Fitting a nanobody to a LysR family regulator

How does a binder grip a surface where greasy side chains lie among charged ones? It must cover the leucines and alanines while finding partners for any polar groups it takes away from water. That is the problem posed by this largely helical site on a LysR family transcriptional regulator from an unclassified Mesorhizobium. Every structure and binding effect described here is predicted by computation rather than measured.

The target sequence: MDYLPLNAIRAFEATARHLSFSAAGEELHVTHPAISHQIRRLEEWLGVALFQRDARKVRLTEAGLILQASASAALTELGATCRRIRRNAAQASLSVGCIPSIASRWLVPRLSDFTARHPEIAIGWLTPRPKIGSMTTTTS

The starting nanobody: QVQLQESGGGLVQPGGSLRLSCAASGTSERLLVLGWYRQAPGKERELVASILENGNAQYAESVEGRFTISRDNVKNTLYLQMNSLKPEDTAMYYCRDFQRDSWGQGTQVTVSS

Predicted complex (target, then binder):
């Protein structure tokens, strides 16, 4: 695969989804000229226009509609994957609080002492059945 | 594999209305960009309207103000409300899923007095 201009595709996807350069700029926190520049570069790289010229409204070409569908699908899939990774990390941290016998009898006092000494570290561990492998202290 | 089925075409007088439907089946995945095309005899297929998942739509200039595209994401159904029909709207109408490049078989619209 040749170089894929991901920043330009991101700018295009937001602009196409909103049908507005201004709304895309607000979402992505960039200027209208910066978005226009990225989209122009993407059109040059593809060899086709993605937006219709001389339209009173922002309108996608057929190539623009095809790319919008693919870009939205790809970004949604990546977002879902990232959320799943983050959820698994958060779930490991919550496993500390779901160890019933240990947490209630000896761990809560010791965890309070540990967190007071290491406020920057999130604590995670597992029940004896290794679902996530091991109890891991995040270093900071 | 997505399967698309158009319905609702027919014969109508100038100034009349029709509502086209396109039912999608064969996938549980989201349909992100959908559209209606038409092809008159001896002419190239042309985009009439398109609609994104969020409901944002665009129209060919020749139909803007007369046609309305809409979608029901629960039923996976695409619609085209056609008002103030003209003889030049006579064509075979097709729905398209842009992501999968899938097309329906078409439904005929004929506007004639």
């Amino acid at each position: 695969m040749d170089y894929l201009p991901l920043n330009a595709i991101r700018a295009f996807e937001a602009t196409a989804r909103h049908l507005s350069f201004s709304a895309a700029g607000e979402e992505l926190h960039v200027t209208h000229p910066a978005i226009s520049h990225q989209i122009r570069r993407l059109e040059e790289w593809l060899g086709v226009a993605l937006f219709q010229r001389d339209a009173r409204k922002v309108r996608l070409t057929e190539a623009g509609l095809i790319l919008q569908a693919s870009a939205s699908a790809a970004l949604t899939e990546l977002g879902a994957t990232c959320r799943r990774i983050r959820r698994n990390a958060a779930q490991a941290s919550l496993s500390v609080g779901c160890i019933p016998s240990i947490a209630s009898r000896w761990l809560v006092p010791r965890l309070s002492d540990f967190t007071a000494r290491h406020p920057e570290i999130a604590i995670g561990w597992l029940t004896p059945r290794p679902k996530i492998g091991s109890m891991t202290t995040t270093t900071s | 594999q997505v399967q698309l089925q158009e319905s609702g075409g027919g014969l109508v007088q100038p100034g009349g209305s029709l509502r086209l439907s396109c039912a999608a089946s064969g996938t549980s995945e989201r349909l992100l960009v959908l559209g209606w095309y038409r092809q008159a005899p001896g002419k190239e297929r042309e985009l009439v309207a398109s609609i994104l998942e969020n409901g944002n739509a665009q129209y060919a200039e020749s139909v803007e103000g007369r046609f309305t595209i809409s979608r029901d994401n629960v039923k996976n159904t695409l619609y085209l409300q056609m008002n103030s029909l003209k003889p030049e709207d006579t064509a075979m109408y097709y729905c398209r899923d842009f992501q999968r490049d899938s097309w329906g078989q078409g439904t005929q619209v004929t506007v004639s007095s």

Numbering runs sequentially along each chain, without an antibody scheme. At the start, binder L32 and V33 in CDR1, S50 in CDR2, and F98 and Q99 in CDR3 lie along the target's helix from L65 to A73. CDR2 also hydrogen-bonds to the target's backbone, while binder R96 and E64 form salt bridges. Each step alters the working design, the best nanobody so far.

What does F98→L do, given that the ring rests on target L65 and I66? It comes out ahead in the prediction and joins the working design. Leucine keeps both partners. Elsewhere, binder Y37 gains a hydrogen bond to target E62, while binder L52 and N54 leave target R17. The smaller side chain may let this nanobody settle differently.

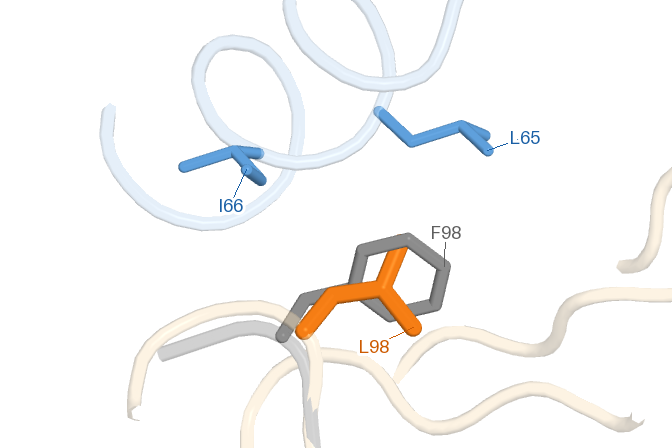
F98→L beside target L65 and I66, with the old binder laid onto the new pose, the old side chain gray, the new one orange and target residues blue. These views use one predicted model apiece and draw its polar contacts as dashes; the text goes by what most predictions agree on, which may be fewer bonds.

What about R96→N + L98→I, where arginine pairs with target E62 and leucine covers target L65 and I66? The pair ranks far worse. N96 has no steady partner, and I98 retains only target I66. Losing either the salt bridge or the packing could be costly, and this step cannot separate them.

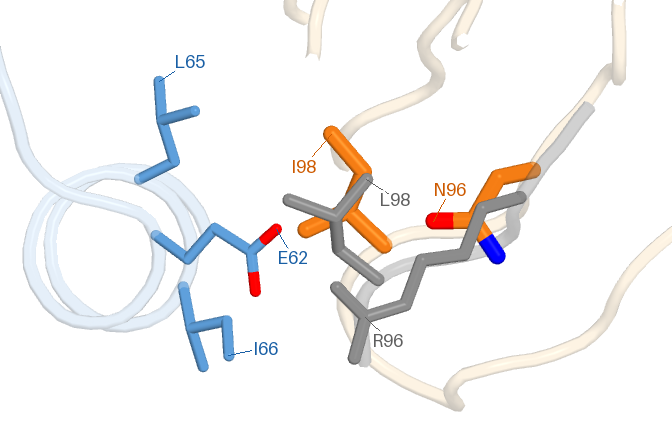
R96→N + L98→I near target E62, L65 and I66.

Binder L52 now lies against target Q68 and A69, so how does L52→Y fare? It is computed to be strongly unfavorable. Tyrosine keeps both neighbors and adds target L65, so the contacts do not explain the loss. The larger ring may be awkward to accommodate.

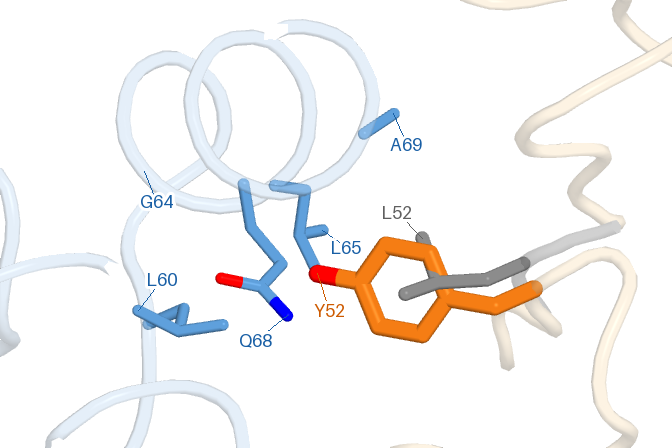
L52→Y among target L60, L65, Q68 and A69.

Binder Q58 touches target R59 and L60 and hydrogen-bonds to the latter's backbone, while binder L98 sits on target L65 and I66. What follows from Q58→F + L98→F? The variant falls far behind in the prediction, with no reliable placement on the target. Phenylalanine cannot supply glutamine's hydrogen bond, which may add to the cost of undoing the first step.

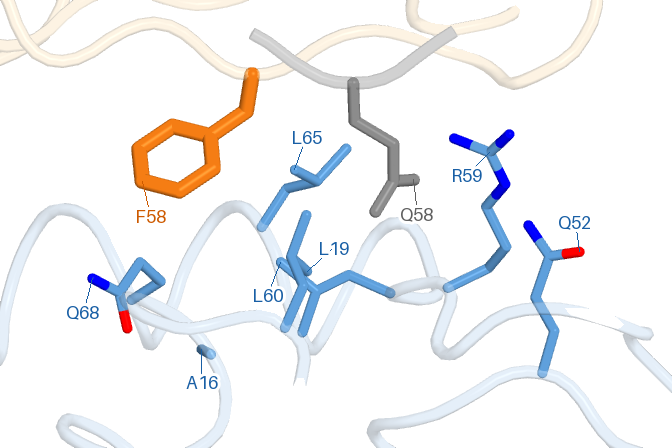
Q58→F near target L19, R59, L60 and L65.

Suppose the leucine on target L65 and I66 takes on a charge, with target E62 nearby: what does L98→R bring? It is expected to reduce affinity sharply, and no dependable complex emerges. Burying a charge against these hydrocarbon side chains probably costs more than the nearby glutamate can repay.

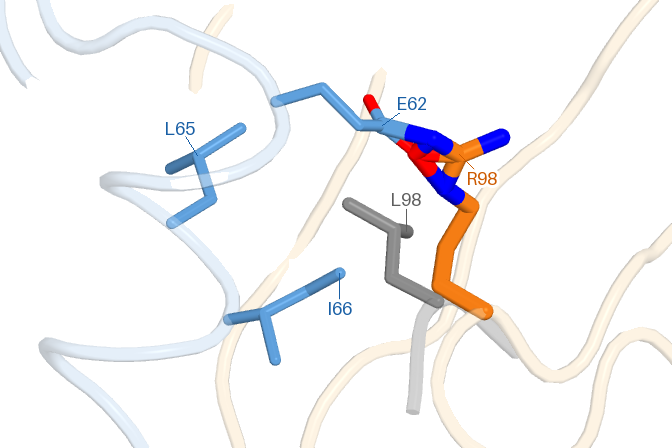
L98→R beside target E62, L65 and I66.

How about R30→M + L32→M + Q58→I? Here R30 grazes target A73, L32 covers target A69 and A73, and Q58 holds the target loop at R59 and L60. The combination ranks much worse, and its position is too uncertain for contacts to be read. Isoleucine cannot make the hydrogen bond at 58, though either methionine could share the blame.

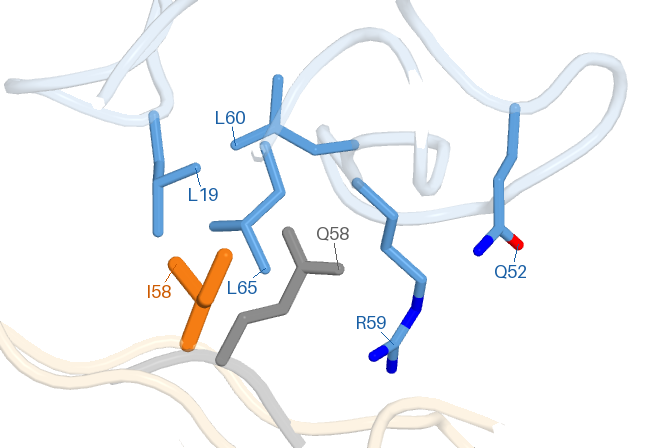
Q58→I near target L19, R59, L60 and L65.

Binder V33 meets target A69, binder L52 meets target Q68 and A69, and binder L98 meets target L65 and I66. Where does V33→S + L52→T + L98→E land? Far behind in the prediction, without a trustworthy binding geometry. Making all three more polar plausibly removes much of the hydrophobic drive to cover the helix.

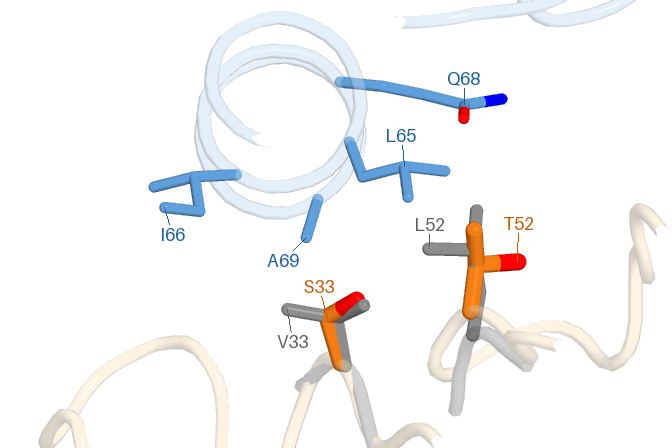
V33→S + L52→T, laid onto the earlier pose, with target L65, I66, Q68 and A69.

What happens with R30→W + L52→I + Q58→D, which alters a glancing contact with target A73, packing on target Q68 and A69, and the hold on target R59 and L60? It is computed to be highly unfavorable. W30 finds no lasting partner, I52 keeps only target A69, and D58 leaves the loop for target L65. A carboxylate beside leucine seems a poor trade for a hydrogen bond, although its effect is not isolated.

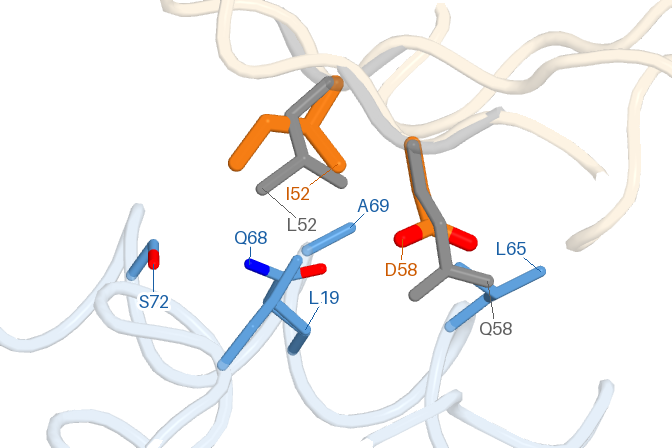
L52→I + Q58→D near target L19, L65, Q68 and A69, with the old binder laid onto the new pose.

Binder S50 touches target L65, binder Y59 bonds through its backbone to target R59, and binder L98 spans target L65 and I66. What should we expect of S50→V + Y59→L + L98→I? It ranks far worse. The contacts at 50 and 59 survive, but I98 exchanges target L65 for E62, and binder L32 and V33 lose target A69. Isoleucine again misses target L65, perhaps because it branches close to the backbone, but the other substitutions may contribute.

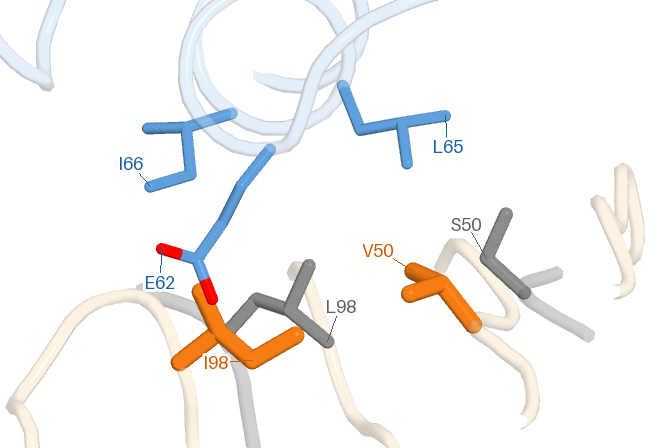
S50→V + L98→I beside target E62, L65 and I66.

And L52→A + L98→R, replacing one leucine on target Q68 and A69 and another on target L65 and I66? A large loss of affinity is predicted, and the nanobody cannot be placed with confidence. Arginine alone already had this effect, and trimming position 52 offers no rescue.

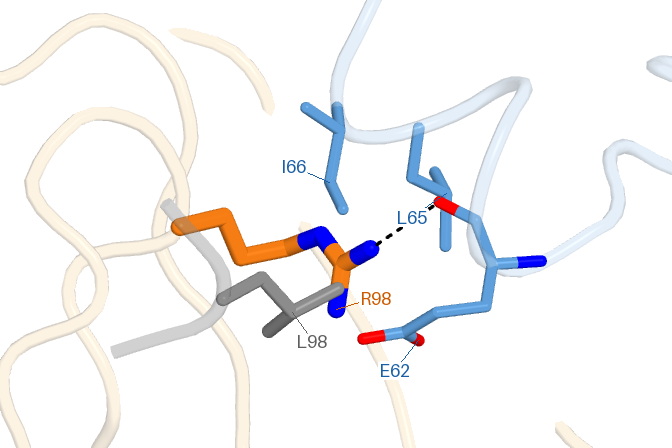
L98→R with target E62, L65 and I66.

What comes of Q58→Y + Q99→L, when the first glutamine holds target R59 and L60 and the second just brushes target S70? The pair is computed to be favorable, and both substitutions enter the working design. Y58 lies against target L19, L60 and L65 and hydrogen-bonds to the backbone of target A16. L99 only skims target I66, while binder N54 gains a bond to target S72. Tyrosine's ring and hydroxyl plausibly suit this mixed patch, but neither substitution can claim the gain alone.

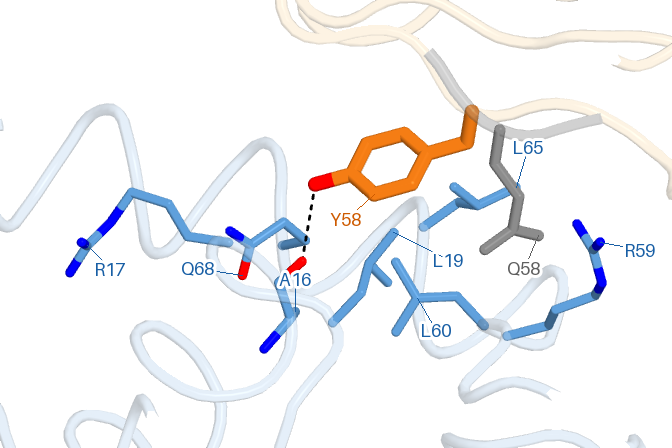
Q58→Y among target A16, L19, L60 and L65.

Binder L32 now only grazes target A69 and S70, Y58 has the contacts just described, and L98 remains on target L65 and I66. How does L32→P + Y58→Q + L98→F compare? It ranks better and becomes the working design. The nanobody shifts: P32 rests on target A69, Q58 regains its hold on the loop, and F98 covers target L65 and I66. Binder L52 leaves the helix, while binder R30 gains hydrogen bonds to target S72 and T76. Proline may shape CDR1 to present that arginine, though the three substitutions arrive together.

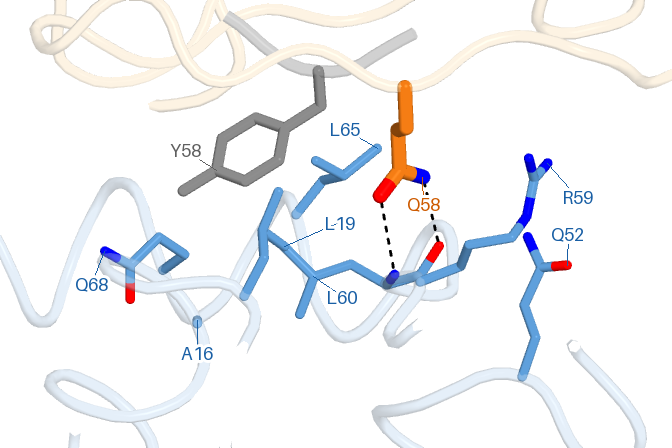
Y58→Q near target A16, L19, R59 and L60.

What about N56→G + Y59→R + L99→F? N56 bonds to the backbone of target R17 and touches target L19, Y59 has its backbone bond to target R59, and L99 now covers target A69, S70 and A73. The variant comes out far behind in the prediction. The bond at binder 59 persists, but G56 loses steady contact, F99 sits on target I66 and A69, and binder R30 loses its hydrogen bonds. Both sides of the interface may be weakened.

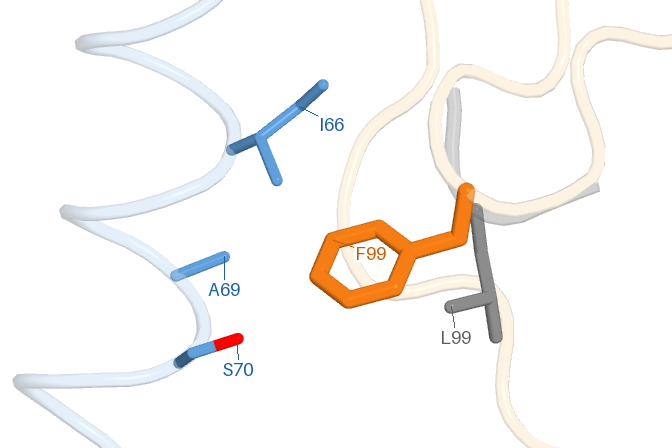
L99→F beside target I66, A69 and S70, with the old binder laid onto the new pose.

What does S50→V do on its own, where serine touches target L65? The ranking is essentially unchanged, and the working design keeps serine. Valine meets the same leucine, while binder V33 loses it and binder Y37 loses its bond to target E62. Those losses may offset any benefit from a greasier side chain.

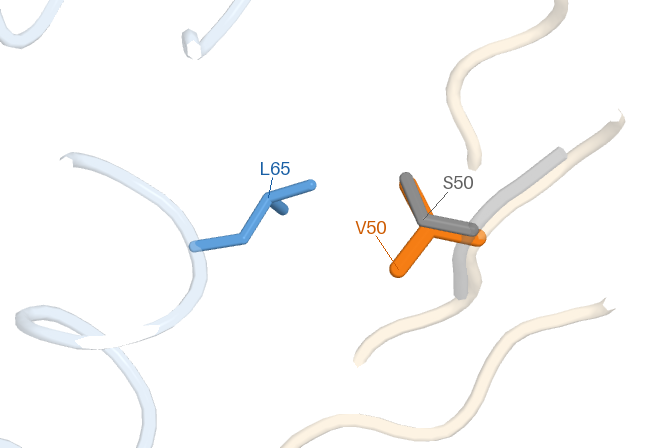
S50→V against target L65.

How does a flexible chain compare with the ring on target L65 and I66, as in F98→M? It is expected to reduce affinity greatly. Methionine keeps both partners and binder L52 returns to the helix, but binder R30 loses its bonds to target S72 and T76. Shape at 98 seems to influence how the whole nanobody sits.

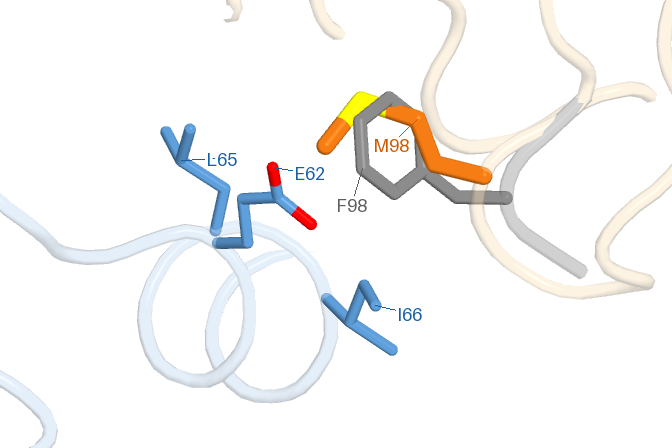
F98→M near target E62, L65 and I66, with the old binder laid onto the new pose.

What of S50→L + L99→I, with serine on target L65 and leucine across target A69, S70 and A73? It ranks far worse and yields no credible bound arrangement. Crowding at 50 or altered branching at 99 could be responsible.

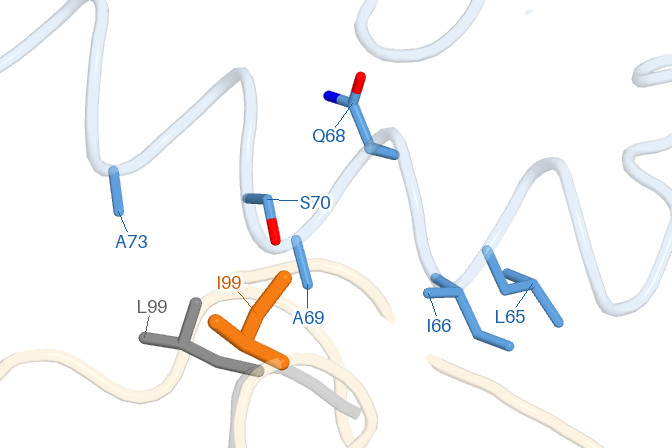
L99→I, laid onto the earlier pose, near target I66, A69, S70 and A73.

The best design overall is therefore the one from the twelfth step. Because positions 58 and 98 return to their original residues, it differs from the start only by L32→P + Q99→L, yet it ranks far better and has a confidently predicted interface.

Its sequence: QVQLQESGGGLVQPGGSLRLSCAASGTSERLPVLGWYRQAPGKERELVASILENGNAQYAESVEGRFTISRDNVKNTLYLQMNSLKPEDTAMYYCRDFLRDSWGQGTQVTVSS

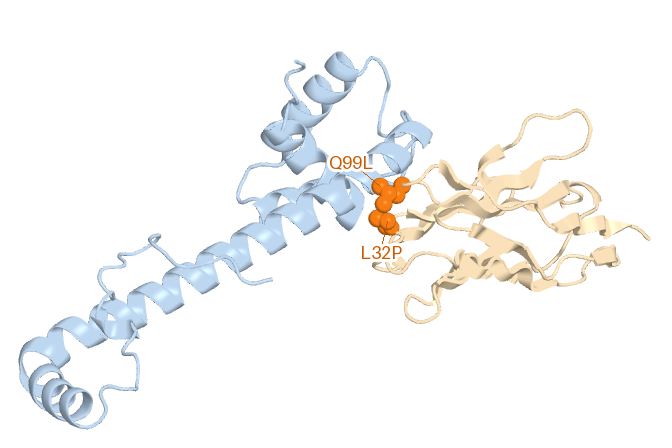
The final complex, with the target pale blue, the binder pale orange and the side chains from L32→P + Q99→L as orange spheres.

So what does this target want? The predictions favor a closely fitted nonpolar cover for its helix: binder P32 and V33 at target A69, binder L99 across target A69, S70 and A73, and binder 98 on target L65 and I66. Leucine at 98 is preferred in the starting design, while phenylalanine serves in the best one. Position 50 accepts serine or valine, and no variant replacing L52 comes out ahead.

Around that cover, the predictions favor polar partners: binder R30 for target S72 and T76, binder Y37 and R96 for target E62, binder E64 for target K57, and binder N54 and N56 for the backbone of target R17. At binder 58 they favor a side chain that both packs and hydrogen-bonds to the target's backbone, as glutamine and tyrosine do.

They argue most directly against arginine or methionine at 98 and tyrosine at 52, each tested alone. Isoleucine or glutamate at 98, phenylalanine or isoleucine at 99, and removal of the polar anchors are suspect too, although that evidence comes only from combined substitutions.